# Side-chain changes in a minibinder against Capsulimonas YuaD

A tryptophan on a strand of the target, the metal-sulfur cluster biosynthesis protein YuaD from Capsulimonas, marks a site rich in aromatic residues and prolines. The structures described here are modeled and the binding outcomes are predicted from them, with nothing measured.

Target sequence: MDGHIRLQVAGVYIGGGGAVVSEPQSEIICDLGGIQGDRHYGFTKSAGVREKKFHPKGASIWNPRTWSAVSVEELAEIAASMGVAEIKAEWLGANLLFRGVGSLTSLPPMTRLVFSSGAILLVYGENLPCIGPANVIRKLATPLDIRLPQTFGKAAAKKRGLVGWVERAGVIRPGDTADVYLP

Starting 64-residue binder: MSSYGLSEEEIEEAKRLIREKGGAPEEELINEVYKIAKKYSESEPEAARLAGYLSALLLYLRRR

Backbone model:
């Protein structure tokens, strides 16, 4: 493809419990409410800490973050900066692991990811590093002895992946492809 | 942007918001978008859907 971005799905995951860590799956089923079985499933959600400045606590509001995605390339960069052997997508609570783009996180809002299966995911925006995944990495990653390792927050800035919602239903499996349509 | 189910009026409202309040915190801009979505919607589910697409558009326009 001349200048066209095509992603490969390297893995798919569901976070079904209250924990940060998601679990590998053979497929994920997407519908307009999100990823079936995932803890972030829901076309709407109850307003929480992020929303309480402008919405009453508990109010039903639109849920823009029903999926999260990371890339093999950006995870490798984060691991190198932190001085750990690897970082697994499930440690970040991701639903999708992509390969084939150097900077997944730089894809802008309104980008469409059109999957070979027919699913369409719409990008809301970049995900931000937070304490939950940082704690998981501290506990699970194998450290390497490098000079001046960075914290997760610093290493993952602008590399932590994307969040968004489902525009068109479909099933996504490892080995599937997605074409990237910029706004 | 009409390919995202947004009318020209809705797109222009988002552009005007950026011109007038583009320096405001993201949460404030998104709250203003929700007001626009409610103005152009006949139900809460419709408003929620519209707010989503308008919020993504607003974040896109602000980034540019």
């Amino acid at each position: 493809m001349d200048g066209h971005i095509r992603l490969q799905v390297a893995g798919v995951y569901i976070g079904g419990g209250g924990a940060v860590v998601s679990e590998p799956q053979s497929e994920i089923i997407c519908d307009l409410g999100g990823i079936q079985g995932d803890r972030h499933y829901g076309f709407t959600k109850s307003a929480g800490v992020r929303e309480k400045k402008f919405h009453p606590k508990g109010a039903s509001i639109w849920n823009p973050r029903t999926w999260s995605a990371v890339s093999v390339e950006e995870l490798a960069e984060i691991a190198a900066s932190m001085g750990v052997a690897e970082i697994k997508a499930e440690w970040l609570g991701a639903n999708l692991l992509f390969r084939g783009v150097g900077s997944l996180t730089s894809l802008p809002p309104m980008t469409r990811l059109v999957f070979s299966s027919g699913a369409i995911l719409l990008v809301y925006g970049e995900n931000l590093p937070c304490i939950g995944p940082a704690n998981v990495i501290r506990k699970l990653a194998t450290p390497l002895d490098i000079r001046l390792p960075q914290t997760f927050g610093k290493a993952a800035a602008k590399k932590r992946g994307l969040v968004g919602w489902v525009e068109r239903a479909g099933v996504i499996r490892p080995g599937d492809t997605a074409d990237v349509y910029l706004p | 942007m009409s390919s995202y189910g947004l009318s020209e009026e809705e797109i222009e409202e988002a552009k005007r918001l950026i011109r007038e309040k583009g320096g405001a915190p993201e949460e404030e801009l998104i709250n203003e978008v929700y007001k626009i979505a409610k103005k152009y919607s006949e139900s809460e589910p419709e408003a929620a859907r519209l707010a989503g697409y308008l919020s993504a558009l607003l974040l896109y326009l602000r980034r540019r």

Initially, the binder's helix 3 lies across this tryptophan, Trp165, and the target's Pro109, Met110 and Tyr124. Helix 2 meets target Phe54 and His55, while the binder's N-terminal loop reaches target Arg112. Each variant changes the current lead, the best binder so far.

(1) Changing isoleucine 18 to phenylalanine, glycine 52 to lysine, leucine 59 to methionine and arginine 63 to serine makes predicted binding stronger, and all four are carried forward. Where Gly52 only grazes the target, Lys52 lies against its Phe43, Trp62, Pro64 and Trp165, plausibly because lysine's long hydrocarbon stem suits these rings. Met59 keeps the leucine's partners, Ser63 gives up hydrogen bonds to the target backbone, and Phe18 has no lasting target contact. No single change can be credited.

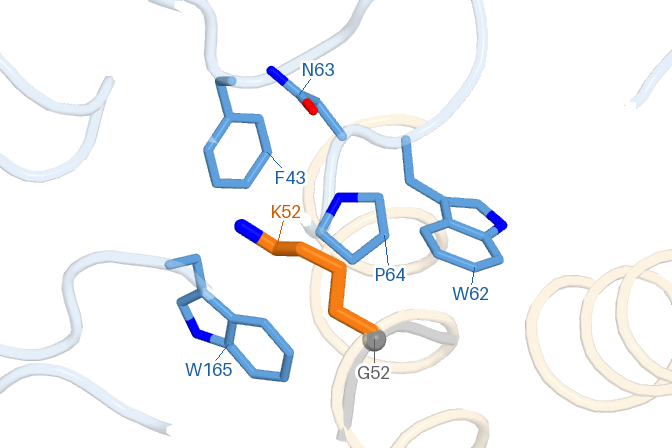
Glycine 52 to lysine, with the old residue gray, the new orange, and target Phe43, Trp62, Pro64 and Trp165 blue. These views use one predicted model apiece and draw its polar contacts as dashes; a bond that most other predictions lack is treated as absent in the text.

(2) With glutamate 27 to proline, asparagine 31 to glutamine, arginine 49 to glutamine and lysine 52 to alanine, predicted binding is much weaker. The binder cannot be placed reliably. Alanine lacks the lysine's reach toward the target's rings, and proline may disturb helix 2.

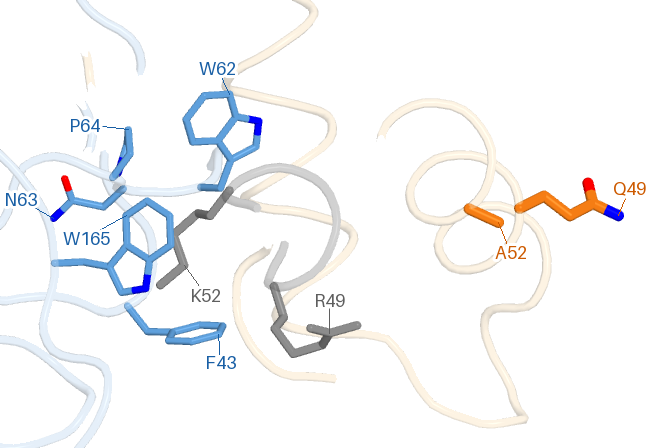
Lysine 52 to alanine and arginine 49 to glutamine, overlaid on the lead's pose near target Phe43, Trp62 and Trp165.

(3) Alanine 56 to threonine, alone, gives much weaker predicted binding. Ala56 in helix 3 rests on target Trp165, and threonine adds a branched, polar group there. Without a dependable model of the complex, the contacts leave the loss unexplained.

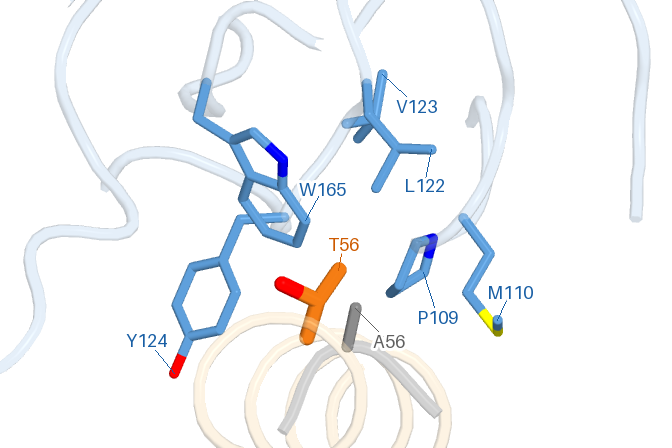
Alanine 56 to threonine, overlaid on the lead's pose near target Met110, Tyr124 and Trp165.

(4) Changing tyrosine 34 to arginine weakens predicted binding sharply. The tyrosine, in helix 2, sits against target His55 and Trp62, whereas the variant finds no convincing position. A flexible, charged side chain seems a poor substitute for a ring here.

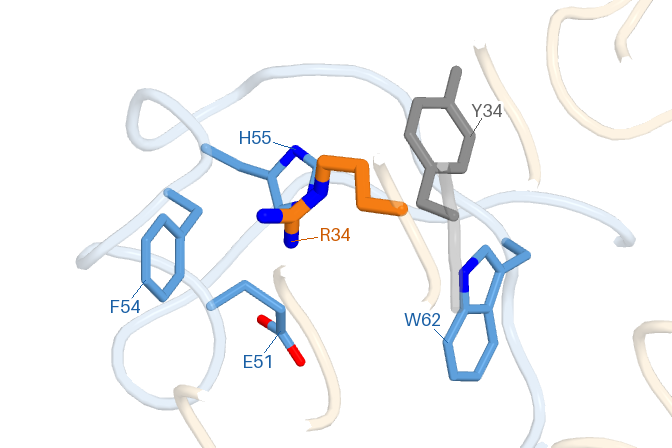
Tyrosine 34 to arginine, overlaid on the lead's pose near target His55 and Trp62.

(5) Pairing lysine 52 to aspartate with tyrosine 53 to asparagine leaves predicted binding far weaker. In the current lead, Tyr53 covers target Leu122 and Trp165 and hydrogen-bonds to Glu167. Two short polar residues probably cannot cover this largely nonpolar patch, although the variant's placement is uncertain.

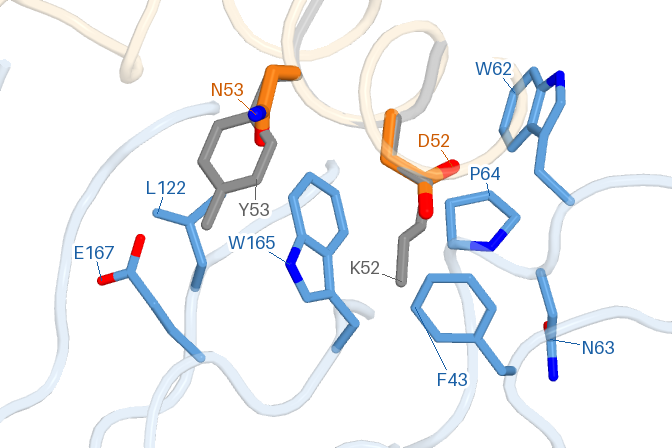
Lysine 52 to aspartate and tyrosine 53 to asparagine, overlaid on the lead's pose near target Trp62, Trp165 and Glu167.

(6) After tyrosine 4 to phenylalanine and methionine 59 to glutamine, predicted binding is much weaker, and no reliable complex emerges. Phenylalanine lacks the hydroxyl that links Tyr4 to the backbone of target Met110. Glutamine brings a polar amide where Met59 meets target Pro109 and Tyr124. Either change could be responsible.

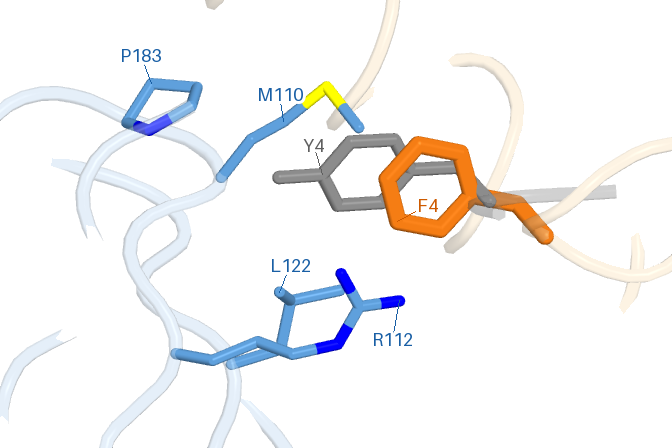
Tyrosine 4 to phenylalanine, with target Met110, Arg112 and Leu122.

(7) Combining asparagine 31 to arginine, tyrosine 34 to valine, lysine 52 to arginine and methionine 59 to glutamine greatly weakens predicted binding. All four original residues touch aromatic side chains of the target, including Phe54, Trp62 and Tyr124. Their replacements cannot be located with confidence, so the cause is unresolved.

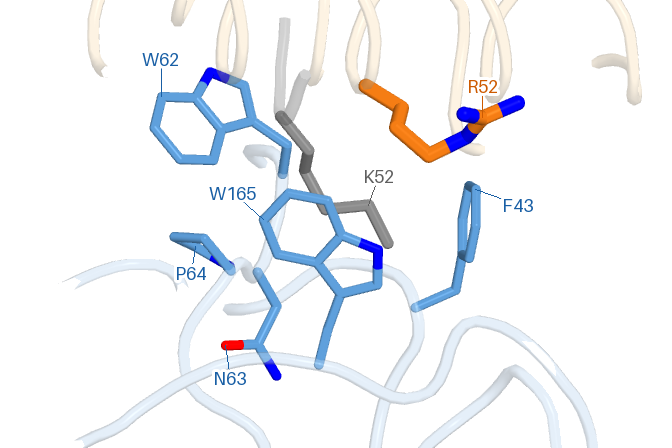
Lysine 52 to arginine, overlaid on the lead's pose near target Trp62, Pro64 and Trp165.

(8) The variant with serine 3 to alanine, glutamate 28 to asparagine, alanine 48 to glycine and lysine 52 to leucine has far weaker predicted binding. The first three positions lose hold of target Arg112, Phe54 and Phe43, respectively, and Leu52 retains only Trp165 among the lysine's partners. The binder shifts, and its Glu26 loses a salt bridge to target Arg65, so the disruption extends beyond the changed positions.

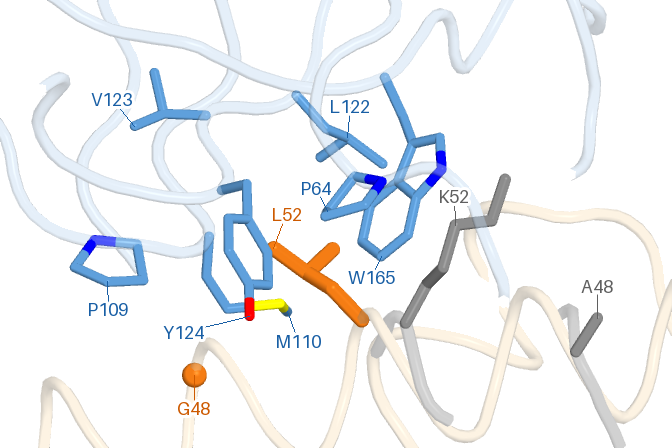
Lysine 52 to leucine and alanine 48 to glycine, with target Pro64, Tyr124 and Trp165.

(9) Glutamate 27 to tyrosine with alanine 56 to leucine makes predicted binding much weaker. Glu27 only skims the target around Arg50 and Phe54, while Ala56 directly faces target Trp165. Leucine may be too bulky there, but no trustworthy placement is available to confirm this.

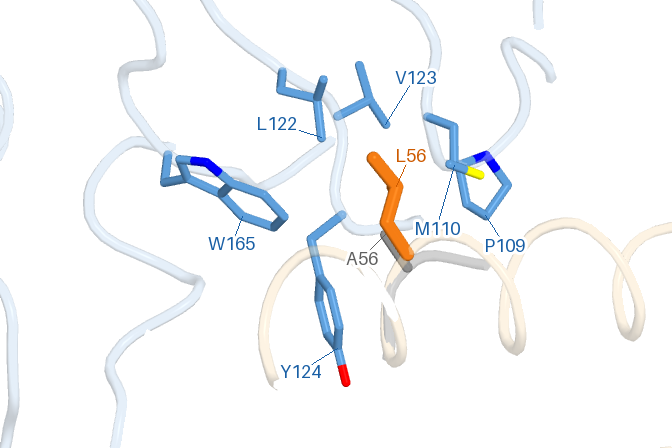
Alanine 56 to leucine, overlaid on the lead's pose near target Met110, Leu122 and Trp165.

(10) Changing tyrosine 4 to glycine and alanine 48 to leucine yields far weaker predicted binding. Without the ring, position 4 leaves target Met110 and Leu122, and the neighboring binder residue Ser3 loses its hydrogen bonds to target Arg112. This suggests that the tyrosine anchors the loop. Position 48 meanwhile trades target Phe43 for Ile61 and Trp62.

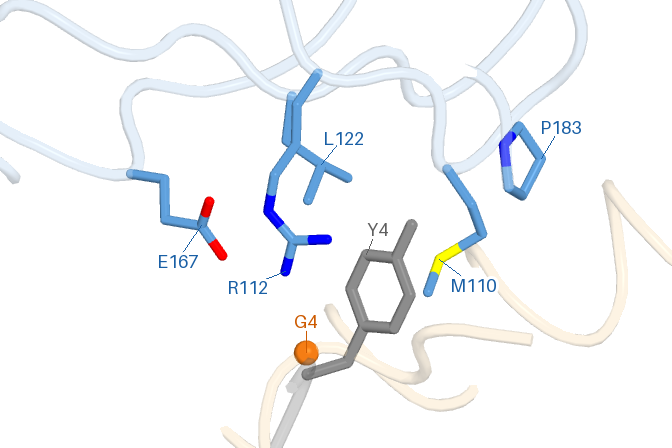
Tyrosine 4 to glycine, with target Met110, Arg112 and Leu122.

(11) With glutamate 27 to glutamine, serine 55 to aspartate, alanine 56 to methionine and methionine 59 to isoleucine, predicted binding weakens greatly. The last three positions line the face of helix 3 that meets target Trp62, Trp165 and Tyr124. Added charge, bulk or branching could each spoil that fit, but the modeled arrangement is too uncertain to say which.

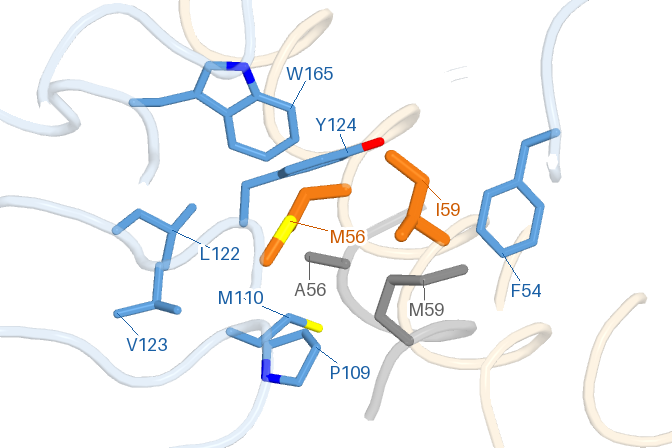
Alanine 56 to methionine and methionine 59 to isoleucine, with target Pro109, Tyr124 and Trp165.

(12) Together, tyrosine 4 to glutamine, tyrosine 34 to tryptophan, lysine 52 to arginine and tyrosine 53 to leucine give much weaker predicted binding. The binder has no well-defined position. Removing the hydroxyls that bond to the target's Met110 backbone and Glu167 is one possible cause.

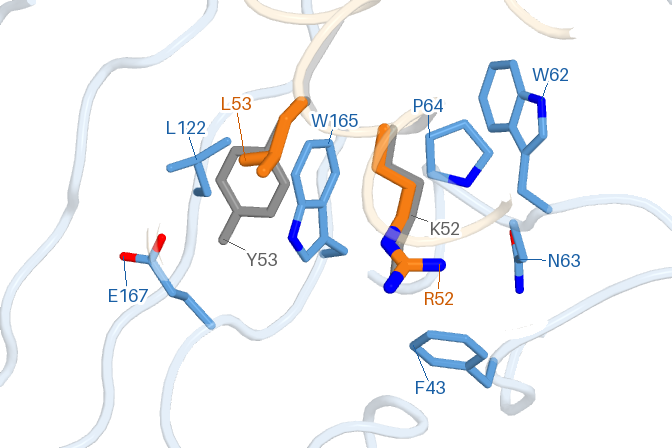
Lysine 52 to arginine and tyrosine 53 to leucine, overlaid on the lead's pose near target Trp62, Trp165 and Glu167.

(13) For asparagine 31 to glutamine plus leucine 57 to glutamine, predicted binding is far weaker, with no credible complex. In the current lead, Asn31 touches target Phe54 and Leu57 touches target Met110. An amide may be a poor partner for that nonpolar methionine, though the change at 31 could also contribute.

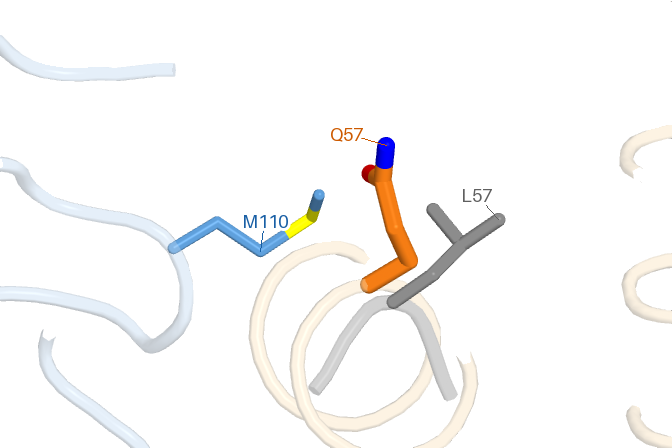
Leucine 57 to glutamine, overlaid on the lead's pose near target Met110.

(14) Alanine 48 to leucine, alone, gives stronger predicted binding and joins the current lead. This helix 3 position leaves target Phe43 and lightly brushes Thr44, Ile61 and Trp62, contacts that hardly explain the gain. Variant 10 differs from this one only by its Gly4, which ties that earlier loss to removing Tyr4.

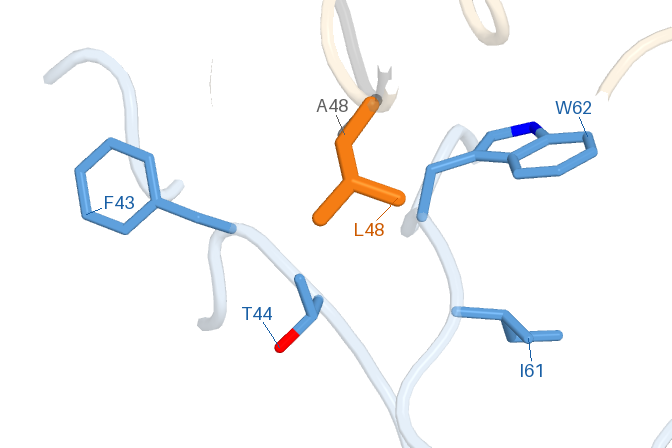
Alanine 48 to leucine, with target Phe43, Thr44, Ile61 and Trp62.

(15) Changing tyrosine 4 to isoleucine and glutamate 27 to tyrosine makes predicted binding weaker. Ile4 still touches target Met110 but loses the hydrogen bond to its backbone and the contacts with target Arg112 and Leu122. Tyr27 settles against target Arg50 and helix 2 gains other contacts, apparently without making up for the loosened loop.

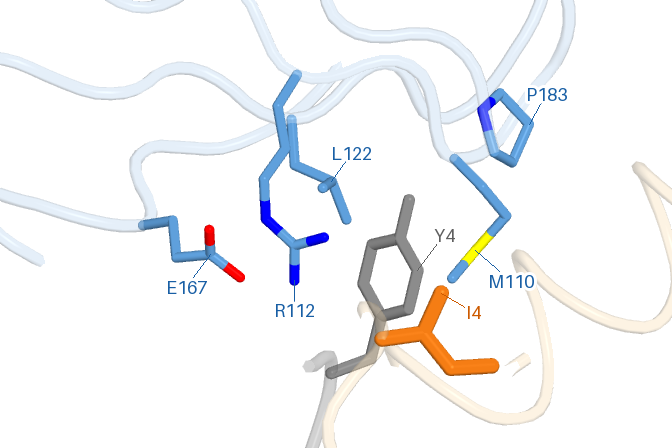
Tyrosine 4 to isoleucine, with target Met110, Arg112 and Leu122.

(16) Lysine 52 to glycine and tyrosine 53 to lysine together leave predicted binding much weaker. Although the variant cannot be positioned reliably, glycine has no side chain to lay against target Trp62 and Trp165. Lys53 could in principle pair with target Glu167, but any such attraction seems insufficient to offset the lost packing.

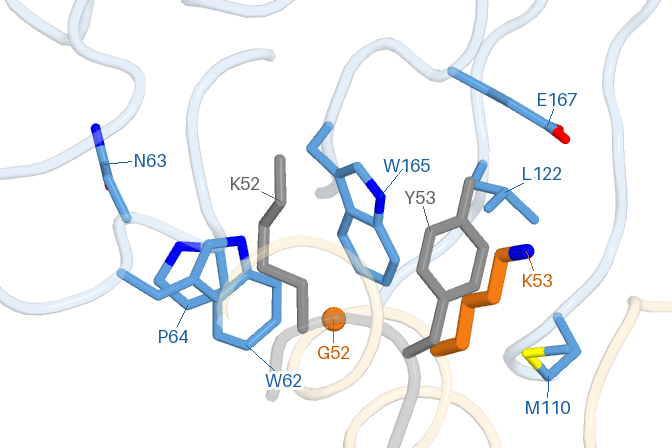
Lysine 52 to glycine and tyrosine 53 to lysine, with target Trp62, Trp165 and Glu167.

(17) With methionine 59 to histidine as the only change, predicted binding is far weaker. Histidine keeps the contacts with target Pro109 and Tyr124 and even adds a hydrogen bond to the latter, so the contacts do not account for the result. Partly burying a rigid, polar ring may cost more than the bond returns.

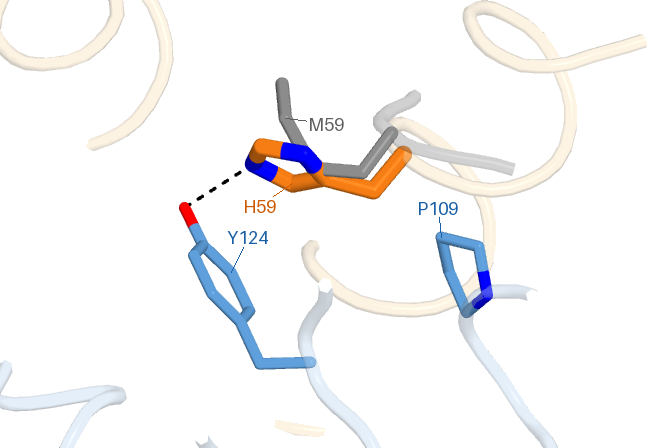
Methionine 59 to histidine, with target Pro109 and Tyr124.

(18) Combining alanine 56 to threonine with leucine 57 to tyrosine makes predicted binding stronger, and both changes are kept. Where alanine simply rests on target Trp165, Thr56 hydrogen-bonds to it and fits against target Met110, Leu122 and Tyr124. Tyr57 maintains the leucine's contact with Met110. Because the same threonine is strongly unfavorable in variant 3, its effect appears to depend on Tyr57, Leu48 or both.

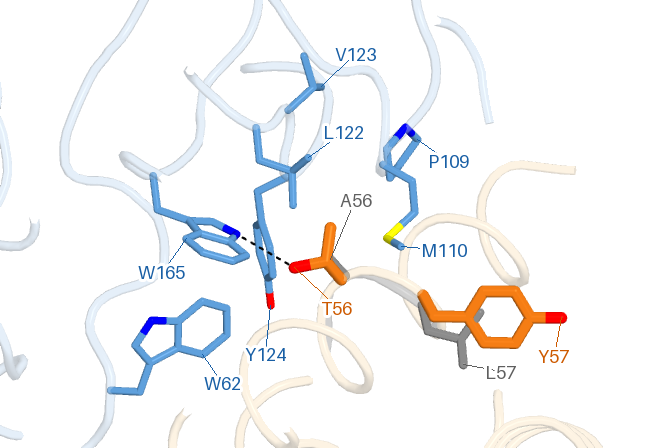
Alanine 56 to threonine and leucine 57 to tyrosine, with target Met110, Leu122, Tyr124 and Trp165.

Variant 18 is the best design overall, with a confidently modeled interface and much stronger predicted binding than the starting binder.

Final sequence: MSSYGLSEEEIEEAKRLFREKGGAPEEELINEVYKIAKKYSESEPEALRLAKYLSTYLMYLRSR

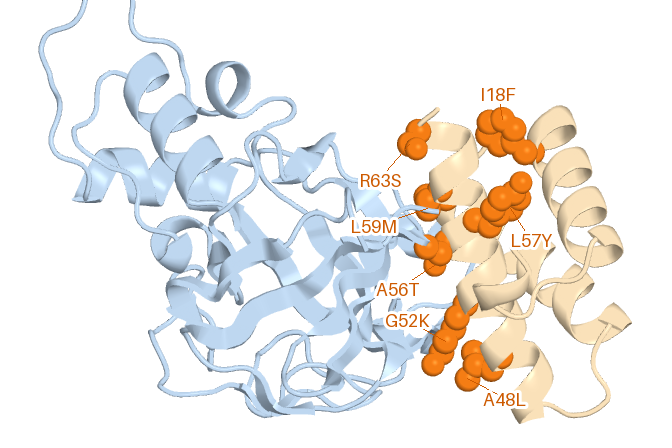
The final complex, with the target pale blue, the binder pale orange and side chains that differ from the start as orange spheres.

The predictions favor a binder whose helix 3 covers the surface around target Trp165 with long or aromatic side chains. Binder Lys52 spans target Trp62 and Trp165, and Tyr53 combines ring packing with a hydrogen bond to target Glu167. Position 56 suits a compact residue, either alanine or, alongside Leu48 and Tyr57, threonine. Leucine or tyrosine at 57 covers target Met110, while the flexible, nonpolar Met59 and the never-varied Tyr60 lie against the target's prolines. Leucine is preferred to alanine at 48.

Outside this helix, the predictions favor binder Tyr4, whose ring and hydroxyl both engage target Met110, and tyrosine over arginine at 34. Binder Ser3 and Glu26 add polar links to target Arg112 and Arg65, respectively. The clearest choices to avoid are glycine at 4, arginine at 34 and histidine at 59. Shortening 52, removing the ring at 53, placing leucine or methionine at 56, and introducing glutamine at 57 or 59 also accompany much weaker predicted binding, though each is seen only in combination with other changes.